# Editing a minibinder against a DUF1840 protein

The starting design is an 86-residue helical minibinder aimed at a DUF1840 domain-containing protein from Burkholderiales. All structures and binding effects here are computed, not measured.

Target: MLYKFKSKATGDLIMLEPNGRRVLQLIGKSPDPTGIIQPAQMPAAIAALEAAVAQEEAEHKAAEQEAEAKGEKLPPKADTVSLRQRAVPFIDMLRRSEAAGHDVVWGV

Starting design: SRIVRIIDRYFPRYEELRRRLREVEGRDEREARRLERAIDRLVEEMLEELQRAAREEGVHELDGLGVAISRDELMRKLEAYRRRHS

The two are predicted to dock like this:
Amino acid sequence: MLYKFKSKATGDLIMLEPNGRRVLQLIGKSPDPTGIIQPAQMPAAIAALEAAVAQEEAEHKAAEQEAEAKGEKLPPKADTVSLRQRAVPFIDMLRRSEAAGHDVVWGV
Amino acid sequence: SRIVRIIDRYFPRYEELRRRLREVEGRDEREARRLERAIDRLVEEMLEELQRAAREEGVHELDGLGVAISRDELMRKLEAYRRRHS
């Protein structure tokens, strides 16, 4: 399934299913084919995404420090796209939509 | 590869719709909106096929396309992928 997010404040934003599901779950939305994020919900959604990004980066840093202390090298990640890279365009959409007072919708 | 064949099947159709859109922009607003929706549907259809093919073949290079992007940037990235793998 493909997610296409729409807002009157921005251009449309396209996410493939794995990224769209992850982002929606992080902000507490069911990964349903249709949905809405209202401006009142956007500050909490942005905070949740930023917190998840910070957590992933902290976990990666902790893993690097542990490997360094043991004289080891972390194995390469199978997934080369970070959560930050996946989330930043959506956070930008939410910030602009909140500032303009417009909903973000998908599936319509 | 299957991914390149999907891109090759969709790109001529995309280019034709984009050409028609340019011909009517600023002149026939109703037709321009109709063409924009047709382009959106075509791109969504192509991406669903690409996602399925990439998953089934274990291709990870397209994972960057799972990042939220505009339609125009997405099409440019797919064209670059095609050139690298043609």
């Amino acid at each position: 399934m493909l997610y296409k997010f729409k807002s009157k404040a921005t251009g449309d934003l396209i996410m493939l299913e794995p990224n769209g599901r992850r982002v929606l779950q992080l902000i507490g939305k069911s990964p349903d084919p249709t949905g809405i994020i209202q401006p009142a919900q956007m500050p909490a959604a942005i905070a949740a995404l930023e917190a998840a990004v910070a957590q992933e980066e902290a976990e990666h840093k902790a893993a690097e420090q542990e490997a360094e202390a043991k004289g080891e090298k972390l194995p390469p990640k199978a997934d080369t796209v970070s959560l930050r890279q996946r989330a930043v365009p959506f956070i930008d959409m939410l910030r602009r939509s909140e500032a303009a007072g417009h909903d973000v919708v998908w599936g319509v | 590869s299957r991914i390149v064949r999907i891109i090759d099947r969709y790109f001529p159709r995309y280019e034709e719709l984009r050409r028609r859109l340019r011909e009517v922009e600023g002149r026939d607003e109703r037709e321009a909106r109709r063409l924009e929706r047709a382009i959106d549907r075509l791109v969504e259809e192509m991406l669903e096929e690409l996602q399925r093919a990439a998953r089934e073949e274990g291709v990870h290079e397209l994972d960057g396309l799972g990042v939220a992007i505009s339609r125009d940037e997405l099409m440019r990235k797919l064209e670059a992928y095609r050139r690298r793998h043609s």

On the binder's second helix, D40 forms a salt bridge with target K4, close to the like-charged target D12, and E44 rests against target L2. In the following loop, G66 hydrogen-bonds through its backbone to target N19, A68 nestles against target L13, M15 and P89, and I69 pairs backbones with target strand residue I14.

Each trial edits the template, the best design so far. Edited positions always belong to the binder.

## Trial 1

The edits are L to P at position 47, E to A at 48 and L to G at 62. Only L47 reaches the target, grazing L2, I14 and L16.

Predicted engagement of the target wanes. The variant cannot be placed reliably, perhaps because proline disrupts the second helix.

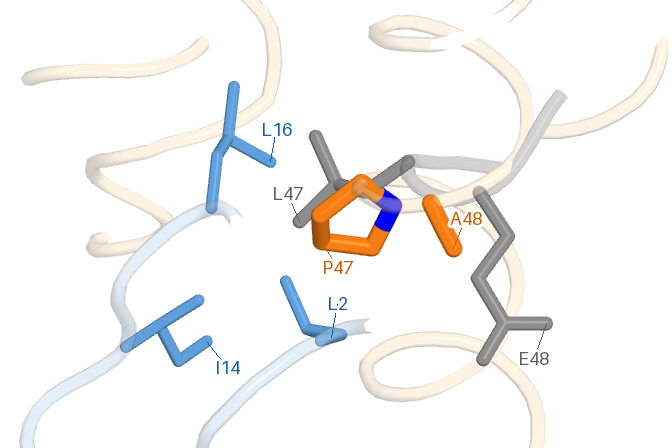
Edits at 47 and 48, overlaid on the template's pose near target L2, I14 and L16, with old side chains gray, new ones orange and target residues blue. In every panel, a dashed line is a polar contact in that particular model; a bond that most other predictions lack is treated as absent in the text.

## Trial 2

E becomes L at position 44, L becomes Q at 47 and R becomes E at 71. E44 leans on target L2, L47 skims target L2, I14 and L16, and R71 brushes target I14.

The target is expected to find this a looser partner. No dependable pose emerges, so contacts cannot explain why.

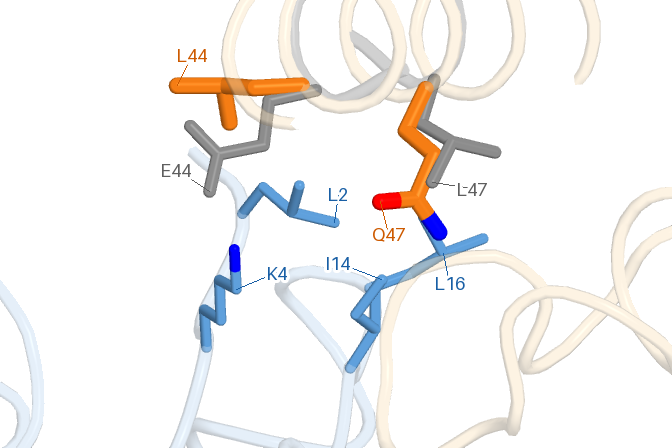
Edits at 44 and 47, overlaid on the template's pose near target L2, K4, I14 and L16.

## Trial 3

This trial changes D to S at position 40, E to D at 44, A to D at 68 and L to M at 74. D40 pairs with target K4, E44 meets target L2, and A68 touches target L13, M15 and P89. L74 has no lasting contact.

The modelled interaction is undermined, and the pose is uncertain. Removing a salt bridge or putting charge on a nonpolar patch could each contribute.

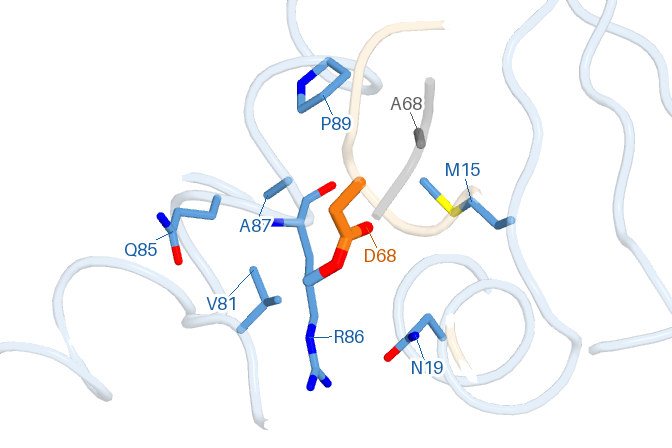
A to D at 68, near target M15, R86 and P89.

## Trial 4

The edits are Q to N at position 51, D to F at 63, G to I at 64 and A to V at 68. Q51 grazes target L16, D63 and G64 graze target V81, and A68 contacts target L13, M15 and P89.

Predicted binding underperforms the template. Bulkier residues may crowd the loop, but there is no trustworthy pose to check.

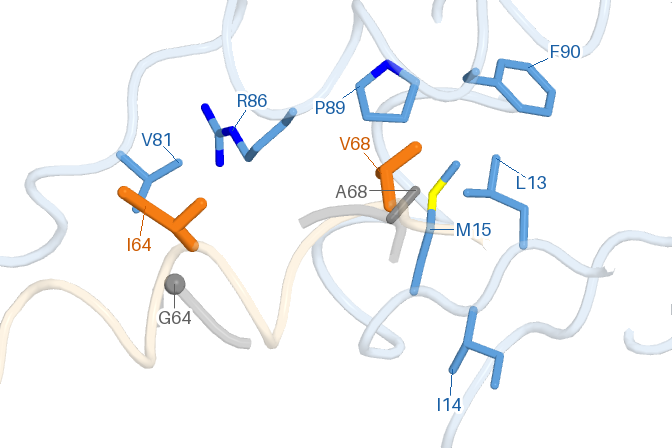
Edits at 64 and 68, near target L13, M15, V81 and P89.

## Trial 5

S changes to F at position 70, where the loop serine only brushes target D12.

Predicted engagement intensifies greatly, and this becomes the template. F70 settles against target G11, L13, P89 and M93, probably burying a nonpolar patch that serine leaves uncovered. Binder A68 loses target P89, but E36 gains a salt bridge with target K6, and V67's backbone bonds to target L16 and N19.

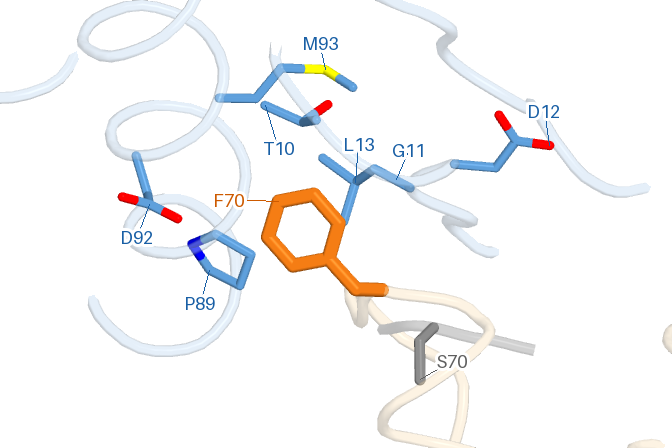
S to F at 70, near target G11, L13, P89 and M93.

## Trial 6

E changes to D at position 36, where the glutamate forms salt bridges with target K4 and K6.

The target is predicted to find this a looser partner. D36 keeps both bridges but lies near target D12, so repulsion between the acids may be the cost in this template.

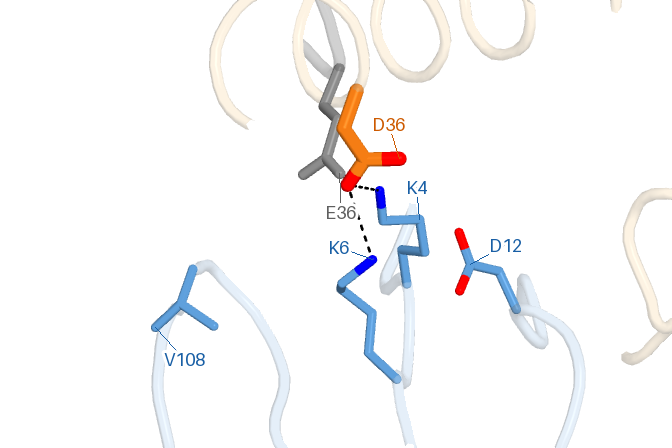
E to D at 36, near target K4, K6 and D12.

## Trial 7

D changes to N at position 40. The aspartate lies against target K4 and pairs with its charge.

The computed interaction is severely undermined. N40 still touches the lysine, but the salt bridge disappears, as does binder V67's backbone bond with target L16. The two side chains are nearly the same size, so charge is probably what matters.

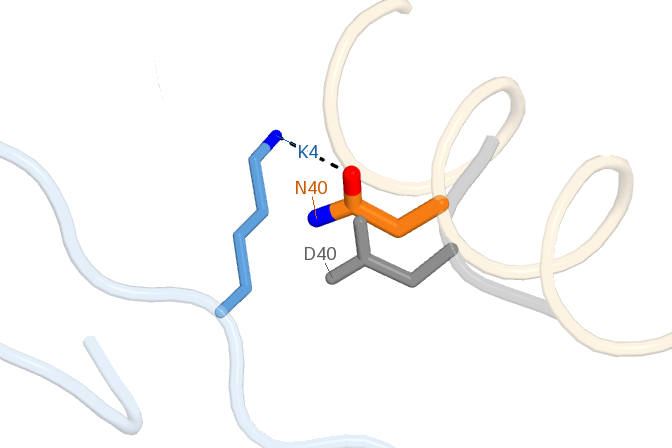
D to N at 40, beside target K4.

## Trial 8

E becomes Y at position 36, E becomes K at 44, L becomes M at 47 and F becomes D at 70. E36 bridges to target K4 and K6, E44 contacts target M1 and L2, L47 meets target L2, and F70 covers the patch around target L13.

Predicted binding falls far below the template's, with no reliable pose. Swapping the ring for a charge is a plausible cause, though not an isolated one.

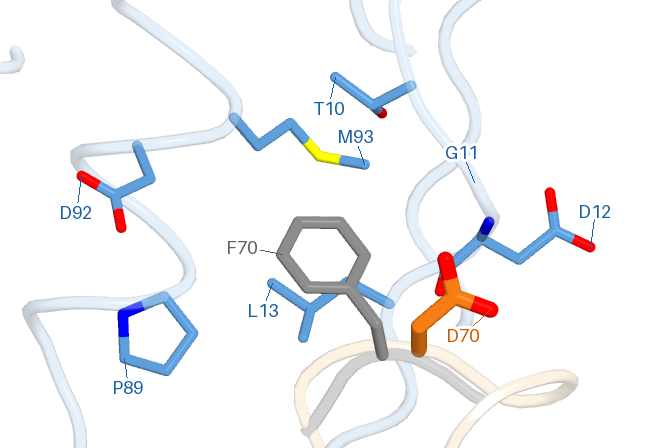
F to D at 70, near target G11, L13, P89 and M93.

## Trial 9

The edits are V to F at position 43, V to D at 67 and A to G at 68. V43 skims target L2 and I14. V67 bonds to target L16 and N19 and touches V81 and R86, while A68 rests on target M15 and R86.

Predicted engagement intensifies, and all three edits enter the template. F43 presses on target I14, D67 keeps target N19 and R86, and G68 makes only light contact. Binder L47 and E48 now reach target L16, while L47 leaves target L2 and I69's side chain leaves target I14. Better coverage of the nonpolar strands may help, but no single edit can be credited.

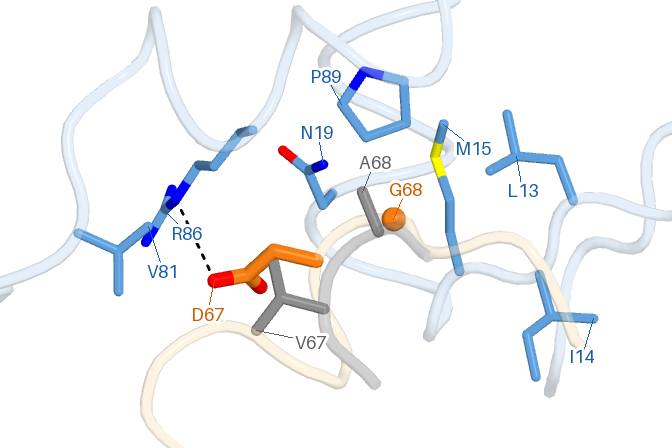
Edits at 67 and 68, near target M15, N19 and R86.

## Trial 10

E becomes L at position 44, and G becomes M at both 66 and 68. E44 hydrogen-bonds to target M1's backbone, G66 pairs backbones with target L16, and G68 skims target L13 through M15, N19 and P89.

The target is expected to find this a much looser partner. L44 keeps only target L2. M68 reaches target M15 and R86, but the backbone bond with target L16 shifts from position 66 to D67, and binder L47 and E48 lose that leucine. The methionines may push the loop out of place.

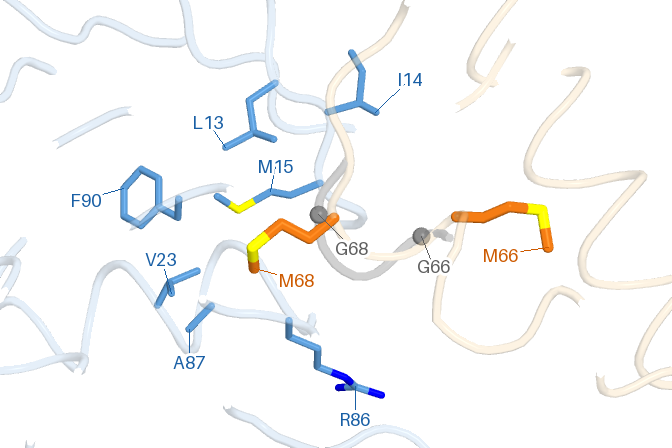
G to M at 66 and 68, near target I14, M15 and R86.

## Trial 11

This trial changes E to D at position 36, D to A at 67, F to S at 70 and R to V at 71. E36 grazes target K4 and K6, D67 meets target N19 and R86, F70 covers its patch, and R71 forms a salt bridge and a backbone bond with target D12.

The predicted interaction is sharply undermined. D36 bridges to target K4, but A67 loses target N19, V71 loses the salt bridge, and S70 hardly reaches the target. Given trial 5, the missing ring probably explains much of the drop.

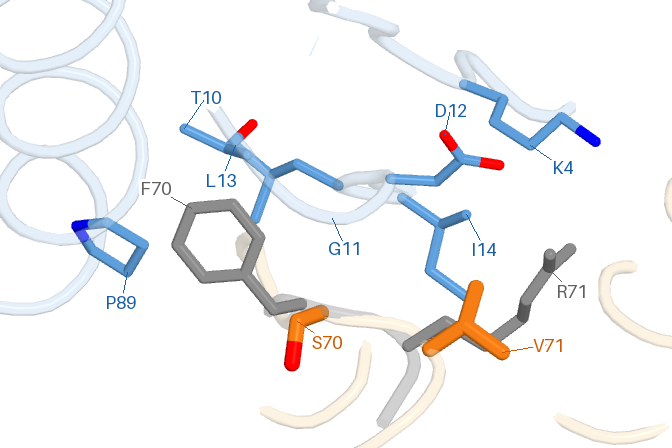
Edits at 70 and 71, near target D12, L13, I14 and P89.

## Trial 12

The edits are D to A at position 40, D to E at 67 and F to Y at 70. D40 pairs with target K4, D67 contacts target N19 and R86, and F70 spans target T10, G11, L13, P89 and M93.

Modelled binding underperforms the template. E67 adds a salt bridge with target R86, and Y70 gives up target P89 while hydrogen-bonding to D92 and M93's backbone. A40 loses the bridge to target K4, which may outweigh these gains.

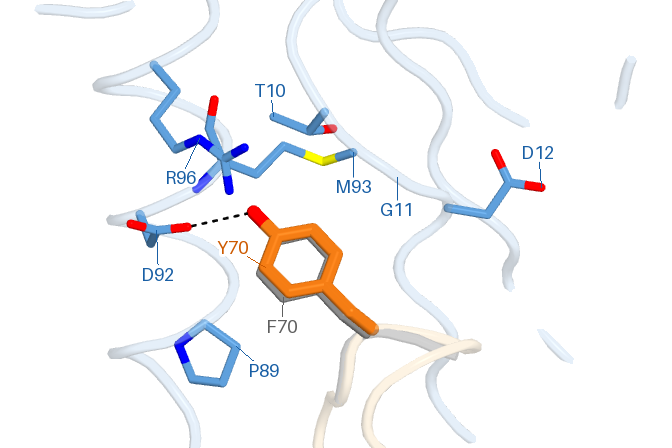
F to Y at 70, near target P89, D92 and M93.

## Trial 13

E changes to Q at position 44. The glutamate lies against target M1 and L2, hydrogen-bonding to M1's backbone.

Predicted engagement persists about unchanged, and the template stays. Q44 touches the same residues and bonds to target L2's backbone instead, suggesting that charge is dispensable here.

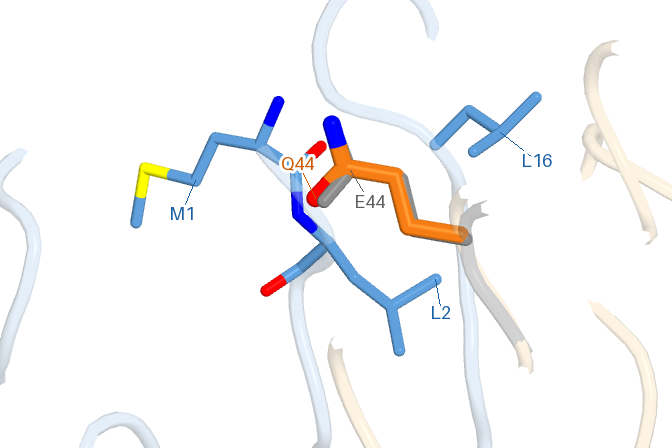
E to Q at 44, near target M1 and L2.

## Trial 14

E becomes D at position 36, E becomes I at 48, D becomes R at 63 and H becomes N at 85. E36 skims target K4 and K6, E48 rests on target L16, D63 brushes target V81, and H85 makes no lasting contact.

The target is predicted to find this a tighter partner, so all four edits carry forward. R63 forms a salt bridge with target D79 and bonds to T80's backbone. I48 gives target L16 a nonpolar neighbor, and N85 stays clear of the target. D36, unfavorable alone in trial 6, now pairs with target K4 without crowding D12. Charge matching and packing could both contribute.

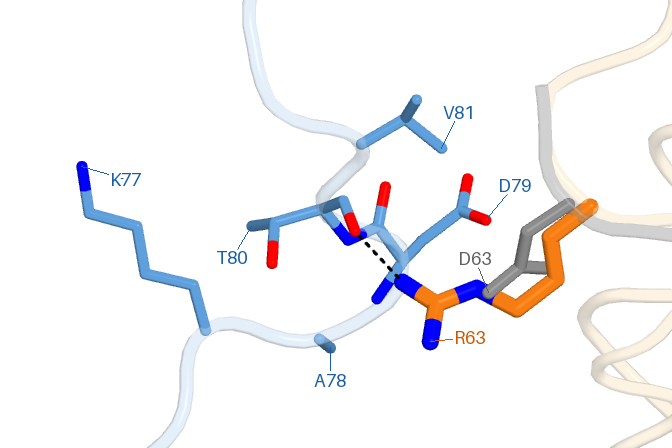
D to R at 63, near target D79, T80 and V81.

## Trial 15

The edits are E to H at position 44, Q to E at 51 and F to V at 70. E44 bonds to target M1, Q51 grazes target L16, and F70 covers target G11, L13, P89 and M93.

The computed interaction is undermined. H44 loses the hydrogen bond, E51 drifts out of contact, and binder R63 releases target T80. V70 reaches only target G11, suggesting that valine is too small for the patch.

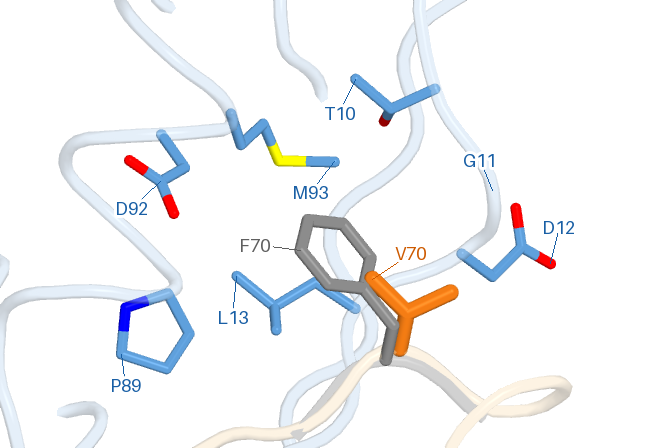
F to V at 70, near target G11, L13, P89 and M93.

## Trial 16

L becomes R at position 47, R becomes Y at 55 and L becomes I at 74. L47 rests on target L16, R55 pairs with target D79, and L74 skims target I14.

Predicted binding falls far short of the template's. I74 meets target I14 more fully, but R47 moves to target L2, Y55 loses the target, and binder I48 slips off target L16. Uncovering that leucine and breaking the salt bridge may both hurt.

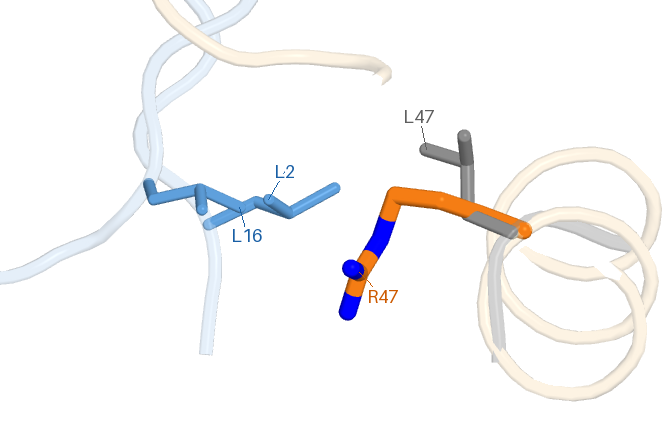
L to R at 47, with the old binder overlaid on the new pose near target L2 and L16.

## Trial 17

E changes to W at position 44, where the glutamate touches target M1 and L2 and bonds to M1's backbone.

Predicted engagement wanes. W44 keeps both neighbors but loses the hydrogen bond, and binder F43 comes off target I14. The large ring may disturb the helix's fit.

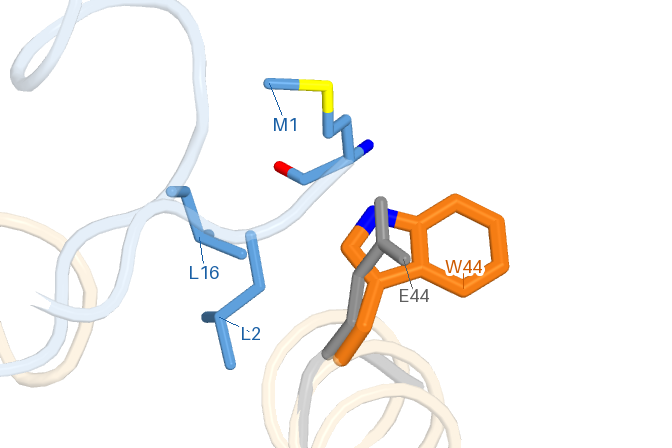
E to W at 44, near target M1 and L2.

## What this target wants

The best design combines the edits of trials 5, 9 and 14. It is predicted to bind far better than the start, with a confidently modelled interface.

Final design: SRIVRIIDRYFPRYEELRRRLREVEGRDEREARRLDRAIDRLFEEMLIELQRAAREEGVHELRGLGDGIFRDELMRKLEAYRRRNS

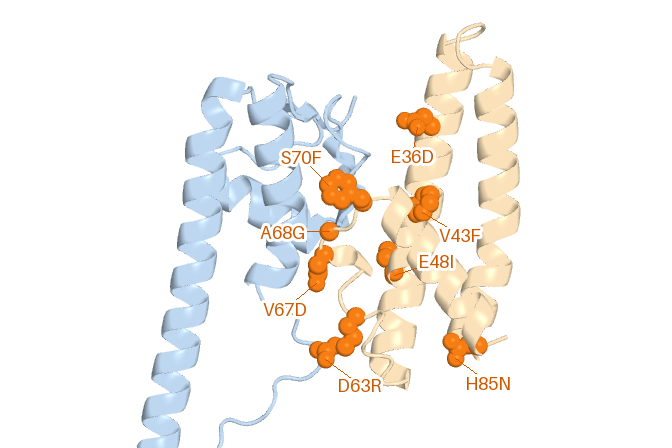
The final complex, with the target pale blue, the binder pale orange and changed side chains as orange spheres.

The predictions most clearly favor a large aromatic at binder position 70, with phenylalanine covering target L13, P89 and M93, and an acid at 40 facing target K4. Position 44 suits glutamate or glutamine, which can hydrogen-bond to the target's N-terminal backbone.

Other preferences rest on combined edits. Nonpolar binder residues at 43, 47 and 48 cover target I14 and L16, arginines at 55 and 63 meet target D79, and R71 meets target D12. The loop's backbone bonds to target I14, L16 and N19 through positions 69, 66 and 67, with glycines at 66 and 68 perhaps allowing the close approach.

The predictions argue against neutralizing position 40, shrinking 70 or placing tryptophan at 44. More tentatively, they disfavor bulk at 66 and 68, polar residues or proline at 47, and acids crowded against target D12.